Nanobody variants against a bacterial glutaredoxin

Target, a bacterial glutaredoxin: MIRVEIYSKRDCCLCDEAKAVLIKVQREIPFDLHEIDVESRPELYETYKERIPLILINGRPAYKFRVDEAALRRRLAREHAHAPDGRLDAIVE

Starting nanobody, numbered sequentially along the chain: EVQLVESGGGVVQPGGSLRLSCAASGFSISDYNLYWYRQAAGIERELIASIGVDGSTGYVDSVKGRFTISRDNSENTMYLQMNSLRAEDTGLYYCASVRTATLKDLNRRPNWGQGTLVTVSS

All structures here are computed models, and the binding outcomes drawn from them are predictions, not measurements.

Binding-wise, the Ser50His/Gly52Ser/Lys104Arg mutant is predicted to be much improved over the starting nanobody. In CDR2, His50 lies against target Glu28 as serine did, though with a larger polar surface to offer, and residue 52 still only grazes target Arg27. Residue 104 in CDR3 has no lasting contact in either form. Elsewhere, framework Tyr37 gains a hydrogen bond to target His80. No one change can take the credit, and all three pass into the parent sequence.

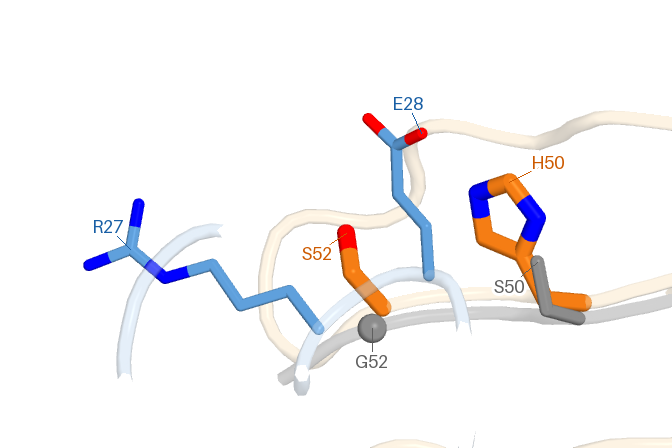
Ser50His and Gly52Ser beside target Arg27 and Glu28, with old side chains in gray, new ones in orange and target residues in blue. Only one of the repeated predictions is pictured each time, with dashes for its possible hydrogen bonds; the discussion ignores those that don't recur across predictions.

Predicted binding by the Asn33Trp/His50Arg/Asn107Tyr mutant trails far behind that of the parent sequence. In the parent, CDR1 Asn33 and CDR2 His50 meet target Arg27 and Glu28, while CDR3 Asn107 hydrogen-bonds to target His34 and the backbone of Glu35. The mutant cannot be placed reliably on the target. All three replacements are larger, so crowding is a possible cause.

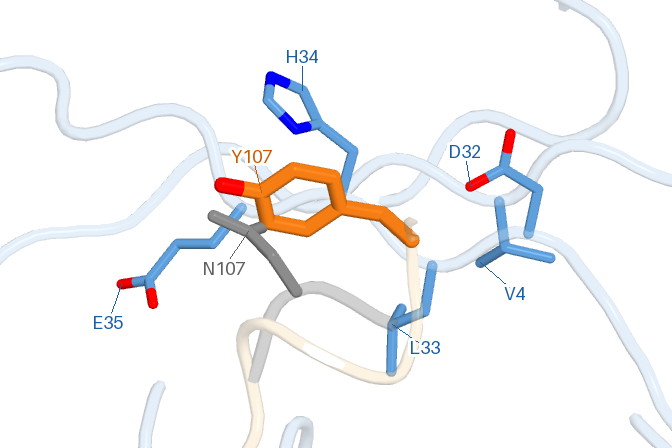
Asn107Tyr overlaid on the parent pose, near target Leu33, His34 and Glu35.

His50Ser/Ser52Gly/Arg108Pro greatly weakens modeled binding to the target. It reverses both CDR2 changes and puts proline where CDR3 Arg108 makes a backbone-to-backbone hydrogen bond with Leu33, on a target strand. Proline lacks an amide hydrogen and restricts the backbone, which could spoil that pairing, but no dependable complex emerges and the reversions may matter as much.

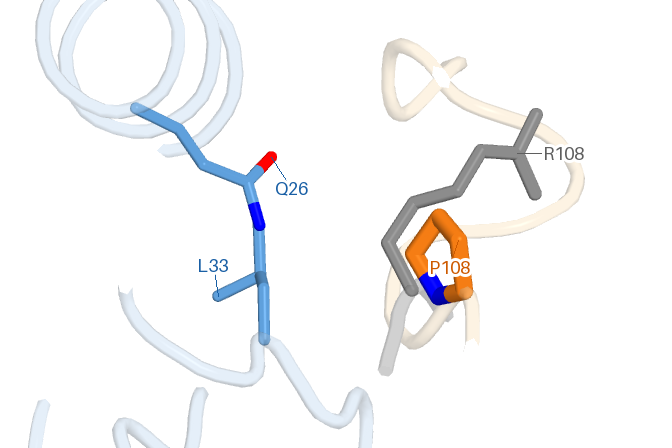
Arg108Pro with target Gln26 and Leu33.

Annotation for the binder: Leu103Glu is predicted to make it bind the target far worse. Leu103 in CDR3 rests against Lys19 on a target helix. Glutamate might seem a natural partner for lysine, yet the mutant finds no convincing position. It may give up useful contact with the hydrocarbon stem of the lysine while bringing a negative charge near target Asp16.

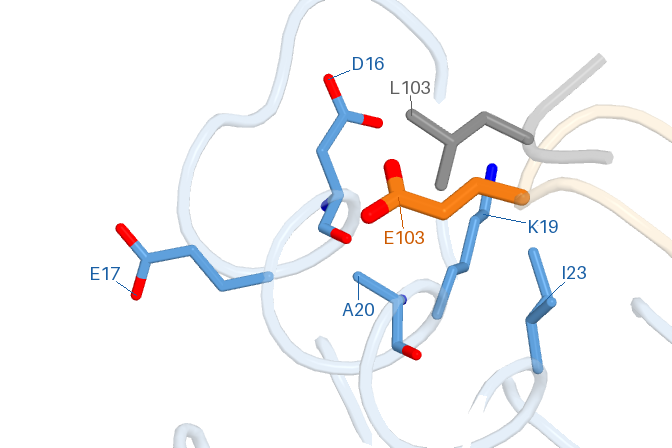
Leu103Glu overlaid on the parent pose, among target Asp16, Glu17, Lys19, Ala20 and Ile23.

My read on His50Ser/Val53Thr/Val98Thr is a large loss in predicted affinity. In the parent sequence, His50 meets target Glu28, CDR3 Val98 sits against target Gln26 and Pro30, and Val53 makes no stable contact. The mutant's placement is uncertain. Removing the histidine ring or adding a hydroxyl at the packed position 98 could each be costly.

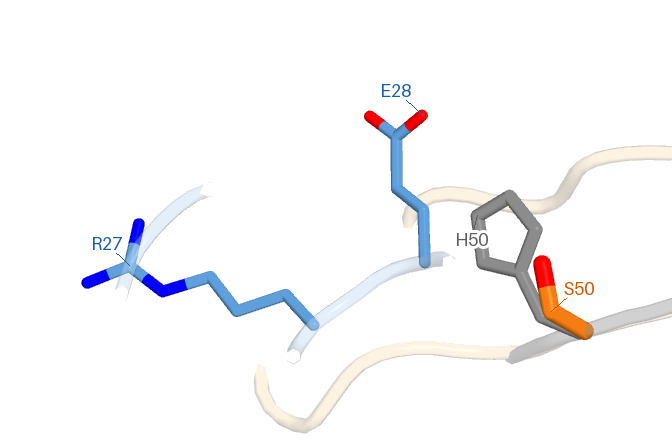
His50Ser overlaid on the parent pose, beside target Arg27 and Glu28.

Note: Val98Gln/Ala101Trp/Arg108Leu is expected to weaken the complex severely. The parent's small Val98 and Ala101 fit against the target, the first at Gln26 and Pro30 and the second at Ile23, while residue 108 pairs with the target Leu33 backbone. Glutamine and tryptophan may be too large for these sites, though there is no trustworthy mutant structure to check.

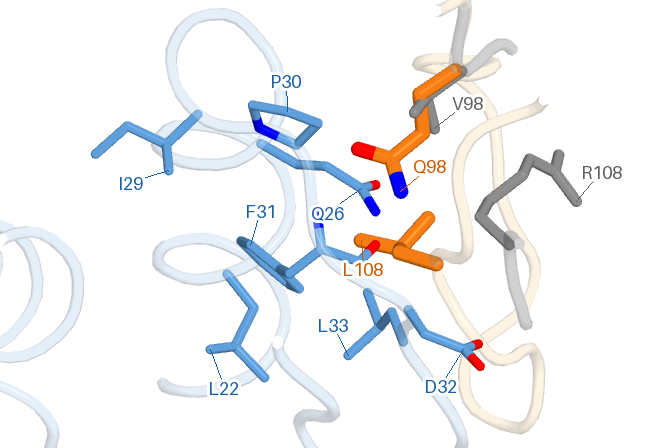
Arg108Leu and Val98Gln overlaid on the parent pose, near target Gln26, Pro30 and Leu33.

Binding-wise, the Asn33Tyr/Arg108Ser/Pro110Asn mutant is predicted to be badly impaired. Besides altering residues that meet target Arg27 and Leu33, it removes CDR3 Pro110, which nestles against target Met1, Pro30, Phe31 and Asp32. Asparagine would offer neither the nonpolar ring nor its rigidity. The modeling settles on no clear arrangement, and the three effects cannot be separated.

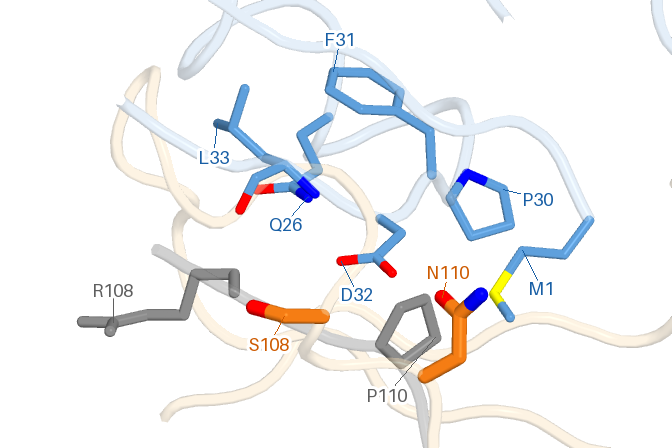
Pro110Asn and Arg108Ser overlaid on the parent pose, with target Met1, Gln26 and Pro30 through Leu33.

Computed binding by the Leu106Asp mutant falls far short of that of the parent sequence. Leu106 in CDR3 sits between the target's helix (Lys19, Ile23) and strand (Leu33, Glu35). With aspartate there, no reliable complex forms. A short, charged side chain probably fills this largely nonpolar spot poorly, and target Glu35 may repel it.

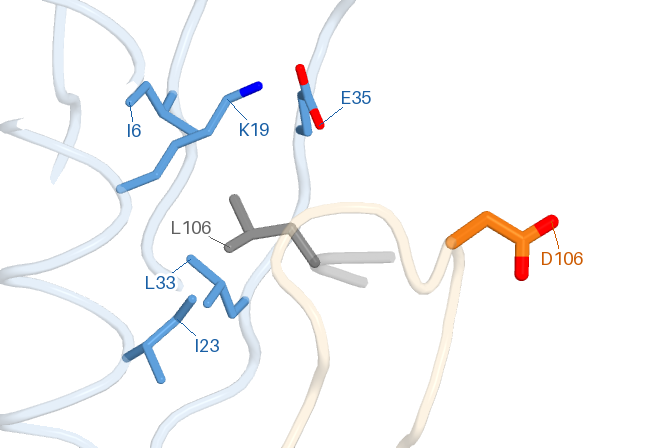
Leu106Asp overlaid on the parent pose, among target Ile6, Lys19, Ile23, Leu33 and Glu35.

Tyr35Phe sharply weakens predicted binding to the target. Tyr35 in CDR1 lies along target Arg27 through Pro30, where the helix gives way to a loop, and hydrogen-bonds to the backbone of target Gln26. Phenylalanine lacks only the hydroxyl, yet the mutant has no well-defined placement. This suggests that the hydrogen bond is an important anchor.

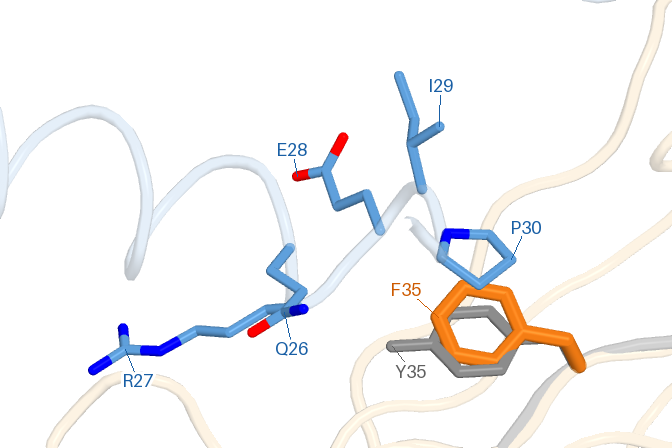
Tyr35Phe overlaid on the parent pose, along target Gln26 through Pro30.

Annotation for the binder: Ser52Tyr is expected to make it bind the target much worse. Ser52 only brushes target Arg27, so there is little direct contact to lose. The mutant yields no credible complex, perhaps because an aromatic ring cannot fit between CDR2 and the end of the target helix.

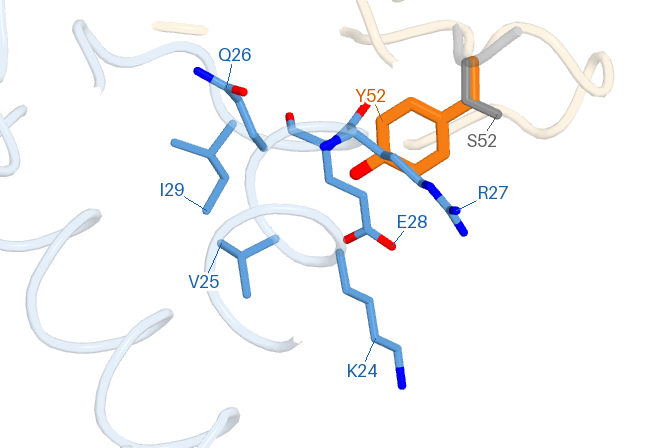
Ser52Tyr overlaid on the parent pose, beside target Lys24 through Ile29.

My read on Arg108Asn is a gain in predicted affinity. Asn108 keeps the backbone pairing with target Leu33 and adds a hydrogen bond to target Gln26. Its neighbor Arg109 also no longer sits close to the like charge of target Arg3. Both the new bond and the reduced repulsion plausibly help, and Asn108 joins the parent sequence.

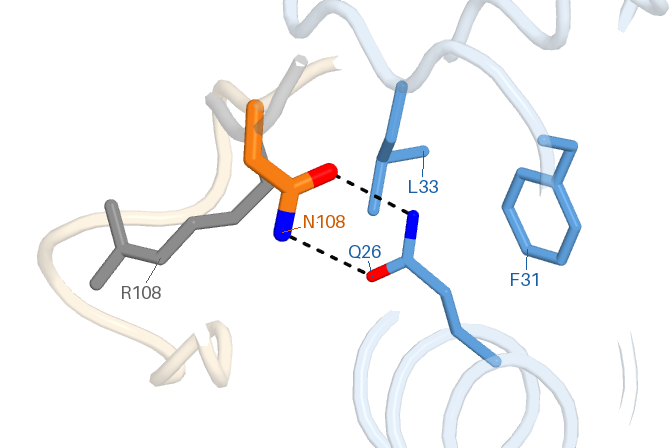
Arg108Asn with target Gln26, Phe31 and Leu33.

Note: Leu103Tyr is expected to weaken the complex greatly. Leucine touches target Asp16 and Lys19, and tyrosine keeps both while also reaching Ala20, so the contacts do not explain the loss. Together with the glutamate result, it hints that this helix face prefers a moderately sized aliphatic side chain.

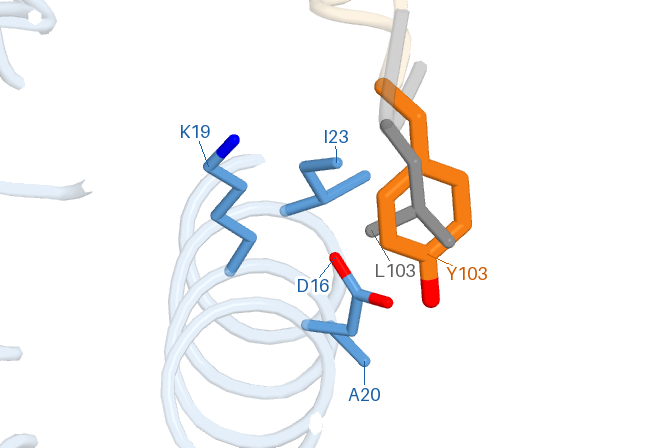
Leu103Tyr against target Asp16, Lys19, Ala20 and Ile23.

Binding-wise, the Arg99Tyr/Thr102Asp/Asn108Gly mutant is computed to be heavily impaired. In the parent's CDR3, Arg99 has no persistent contact and Thr102 just skims target Ile23, whereas Asn108 bonds to target Gln26 and Leu33. Glycine removes the side-chain amide and may loosen the loop, and aspartate puts a charge near a nonpolar residue. Either could contribute, but the mutant's position is unresolved.

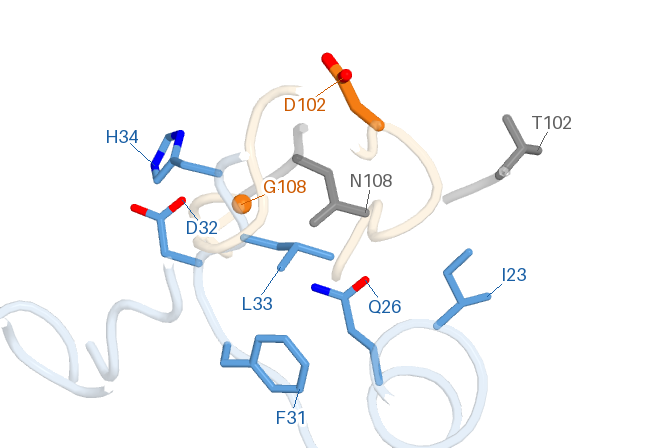
Asn108Gly and Thr102Asp overlaid on the parent pose, near target Ile23, Gln26 and Leu33.

Predicted binding by the His50Ser mutant lags far behind that of the parent sequence. Without the ring that lies against target Glu28, the nanobody has no dependable placement. This isolates a change previously made only alongside others. It suggests that His50 supplies part of the first mutant's gain, perhaps by covering the glutamate more fully than serine can.

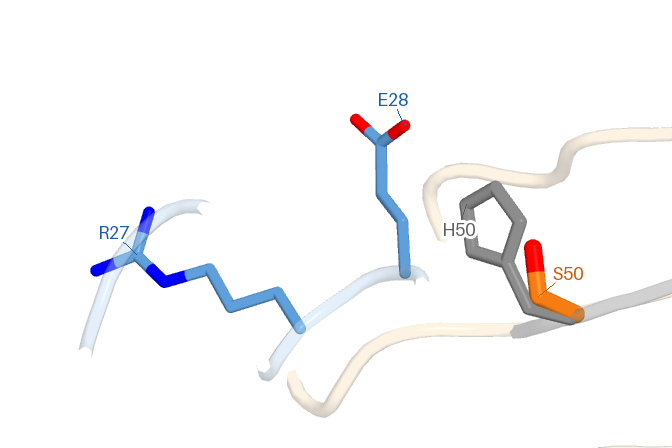
His50Ser alone, overlaid on the parent pose beside target Arg27 and Glu28.

Arg109Tyr greatly weakens modeled binding to the target. Arg109 in CDR3 lies against target Asp32, its salt-bridge partner in the starting design, whereas tyrosine holds no steady contact. Binder Asn108 also loses its backbone bond to target Leu33, and binder Pro110 leaves target Phe31. A new contact between binder Val98 and target Met1 evidently does not compensate. Arginine may help hold this whole stretch against the target strand.

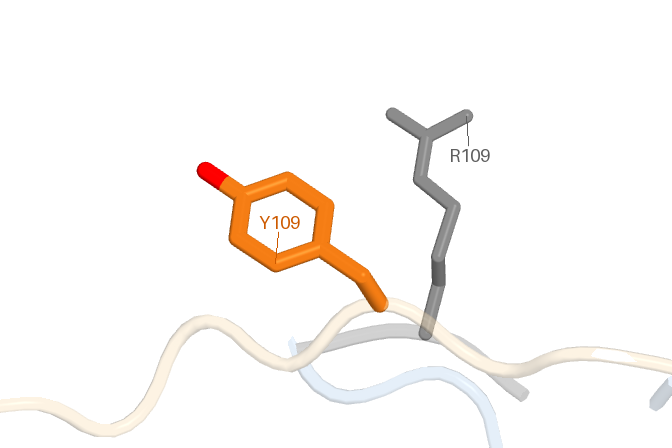
Arg109Tyr, with the parent nanobody overlaid on the mutant's pose.

Annotation for the binder: Asn33Ser/Ala101Asp/Leu106Val is predicted to make it bind the target far worse. The parent's Asn33 meets target Arg27, and both Ala101 and Leu106 touch target Ile23. Aspartate brings charge to that nonpolar patch, and valine may be too short to span helix and strand. With three changes and no reliable structure, the cause stays open.

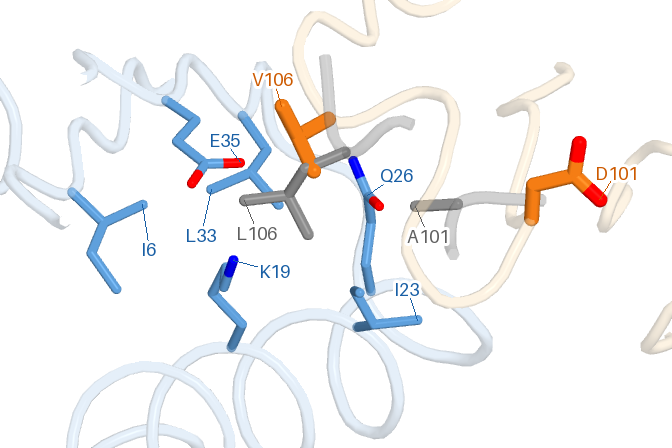
Leu106Val and Ala101Asp near target Lys19, Ile23, Gln26 and Leu33.

My read on Thr100Glu is a gain in expected affinity. Thr100 in CDR3 has no lasting contact, but the longer glutamate lies against target Arg27 and forms a salt bridge with it. The gain likely comes from giving an unused position a complementary charge. Glu100 is carried forward.

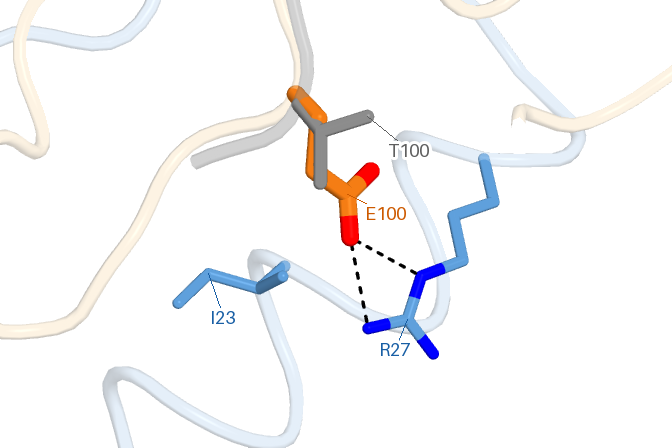
Thr100Glu with target Ile23 and Arg27.

The best-ranked variant carries Ser50His/Gly52Ser/Thr100Glu/Lys104Arg/Arg108Asn. Its interface is modeled with confidence, and its predicted binding is far better than that of the starting nanobody.

Final sequence: EVQLVESGGGVVQPGGSLRLSCAASGFSISDYNLYWYRQAAGIERELIAHISVDGSTGYVDSVKGRFTISRDNSENTMYLQMNSLRAEDTGLYYCASVREATLRDLNNRPNWGQGTLVTVSS

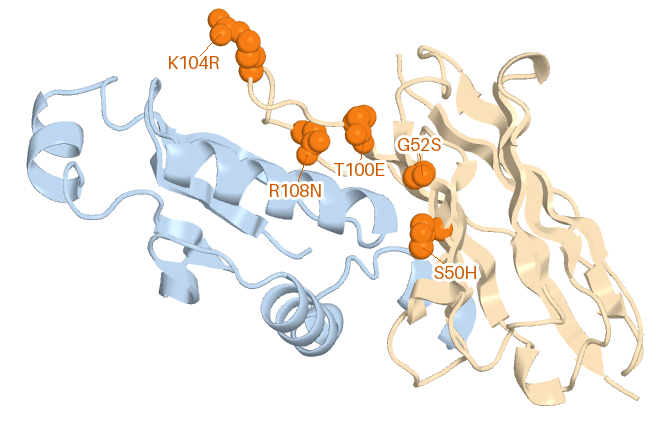
The whole final complex, with the target in pale blue, the nanobody in pale orange and the side chains that differ from the start as orange spheres.

The predictions favor a binder that covers the target's helix from Asp16 to Glu28, the loop after it and the strand from Asp32 to Glu35. Along the helix they favor aliphatic side chains: binder Leu103 against target Asp16 and Lys19, and binder Leu106 between target Ile23 and Leu33. At the helix end they favor specific polar partners, namely the hydroxyl of Tyr35 for the target Gln26 backbone, Glu100 for target Arg27 and His50 for target Glu28. Along the strand they favor Asn108, which pairs with the target Leu33 backbone while reaching Gln26, and Arg109 beside target Asp32.

The predictions disfavor acidic residues at binder positions 103 and 106, tyrosine at 52, 103 or 109, serine at 50 and loss of the hydroxyl at 35. Binder Asn33, Val98, Ala101, Asn107 and Pro110 also line the interface and are reasonable to keep, although the evidence for them comes only from mutants with several changes.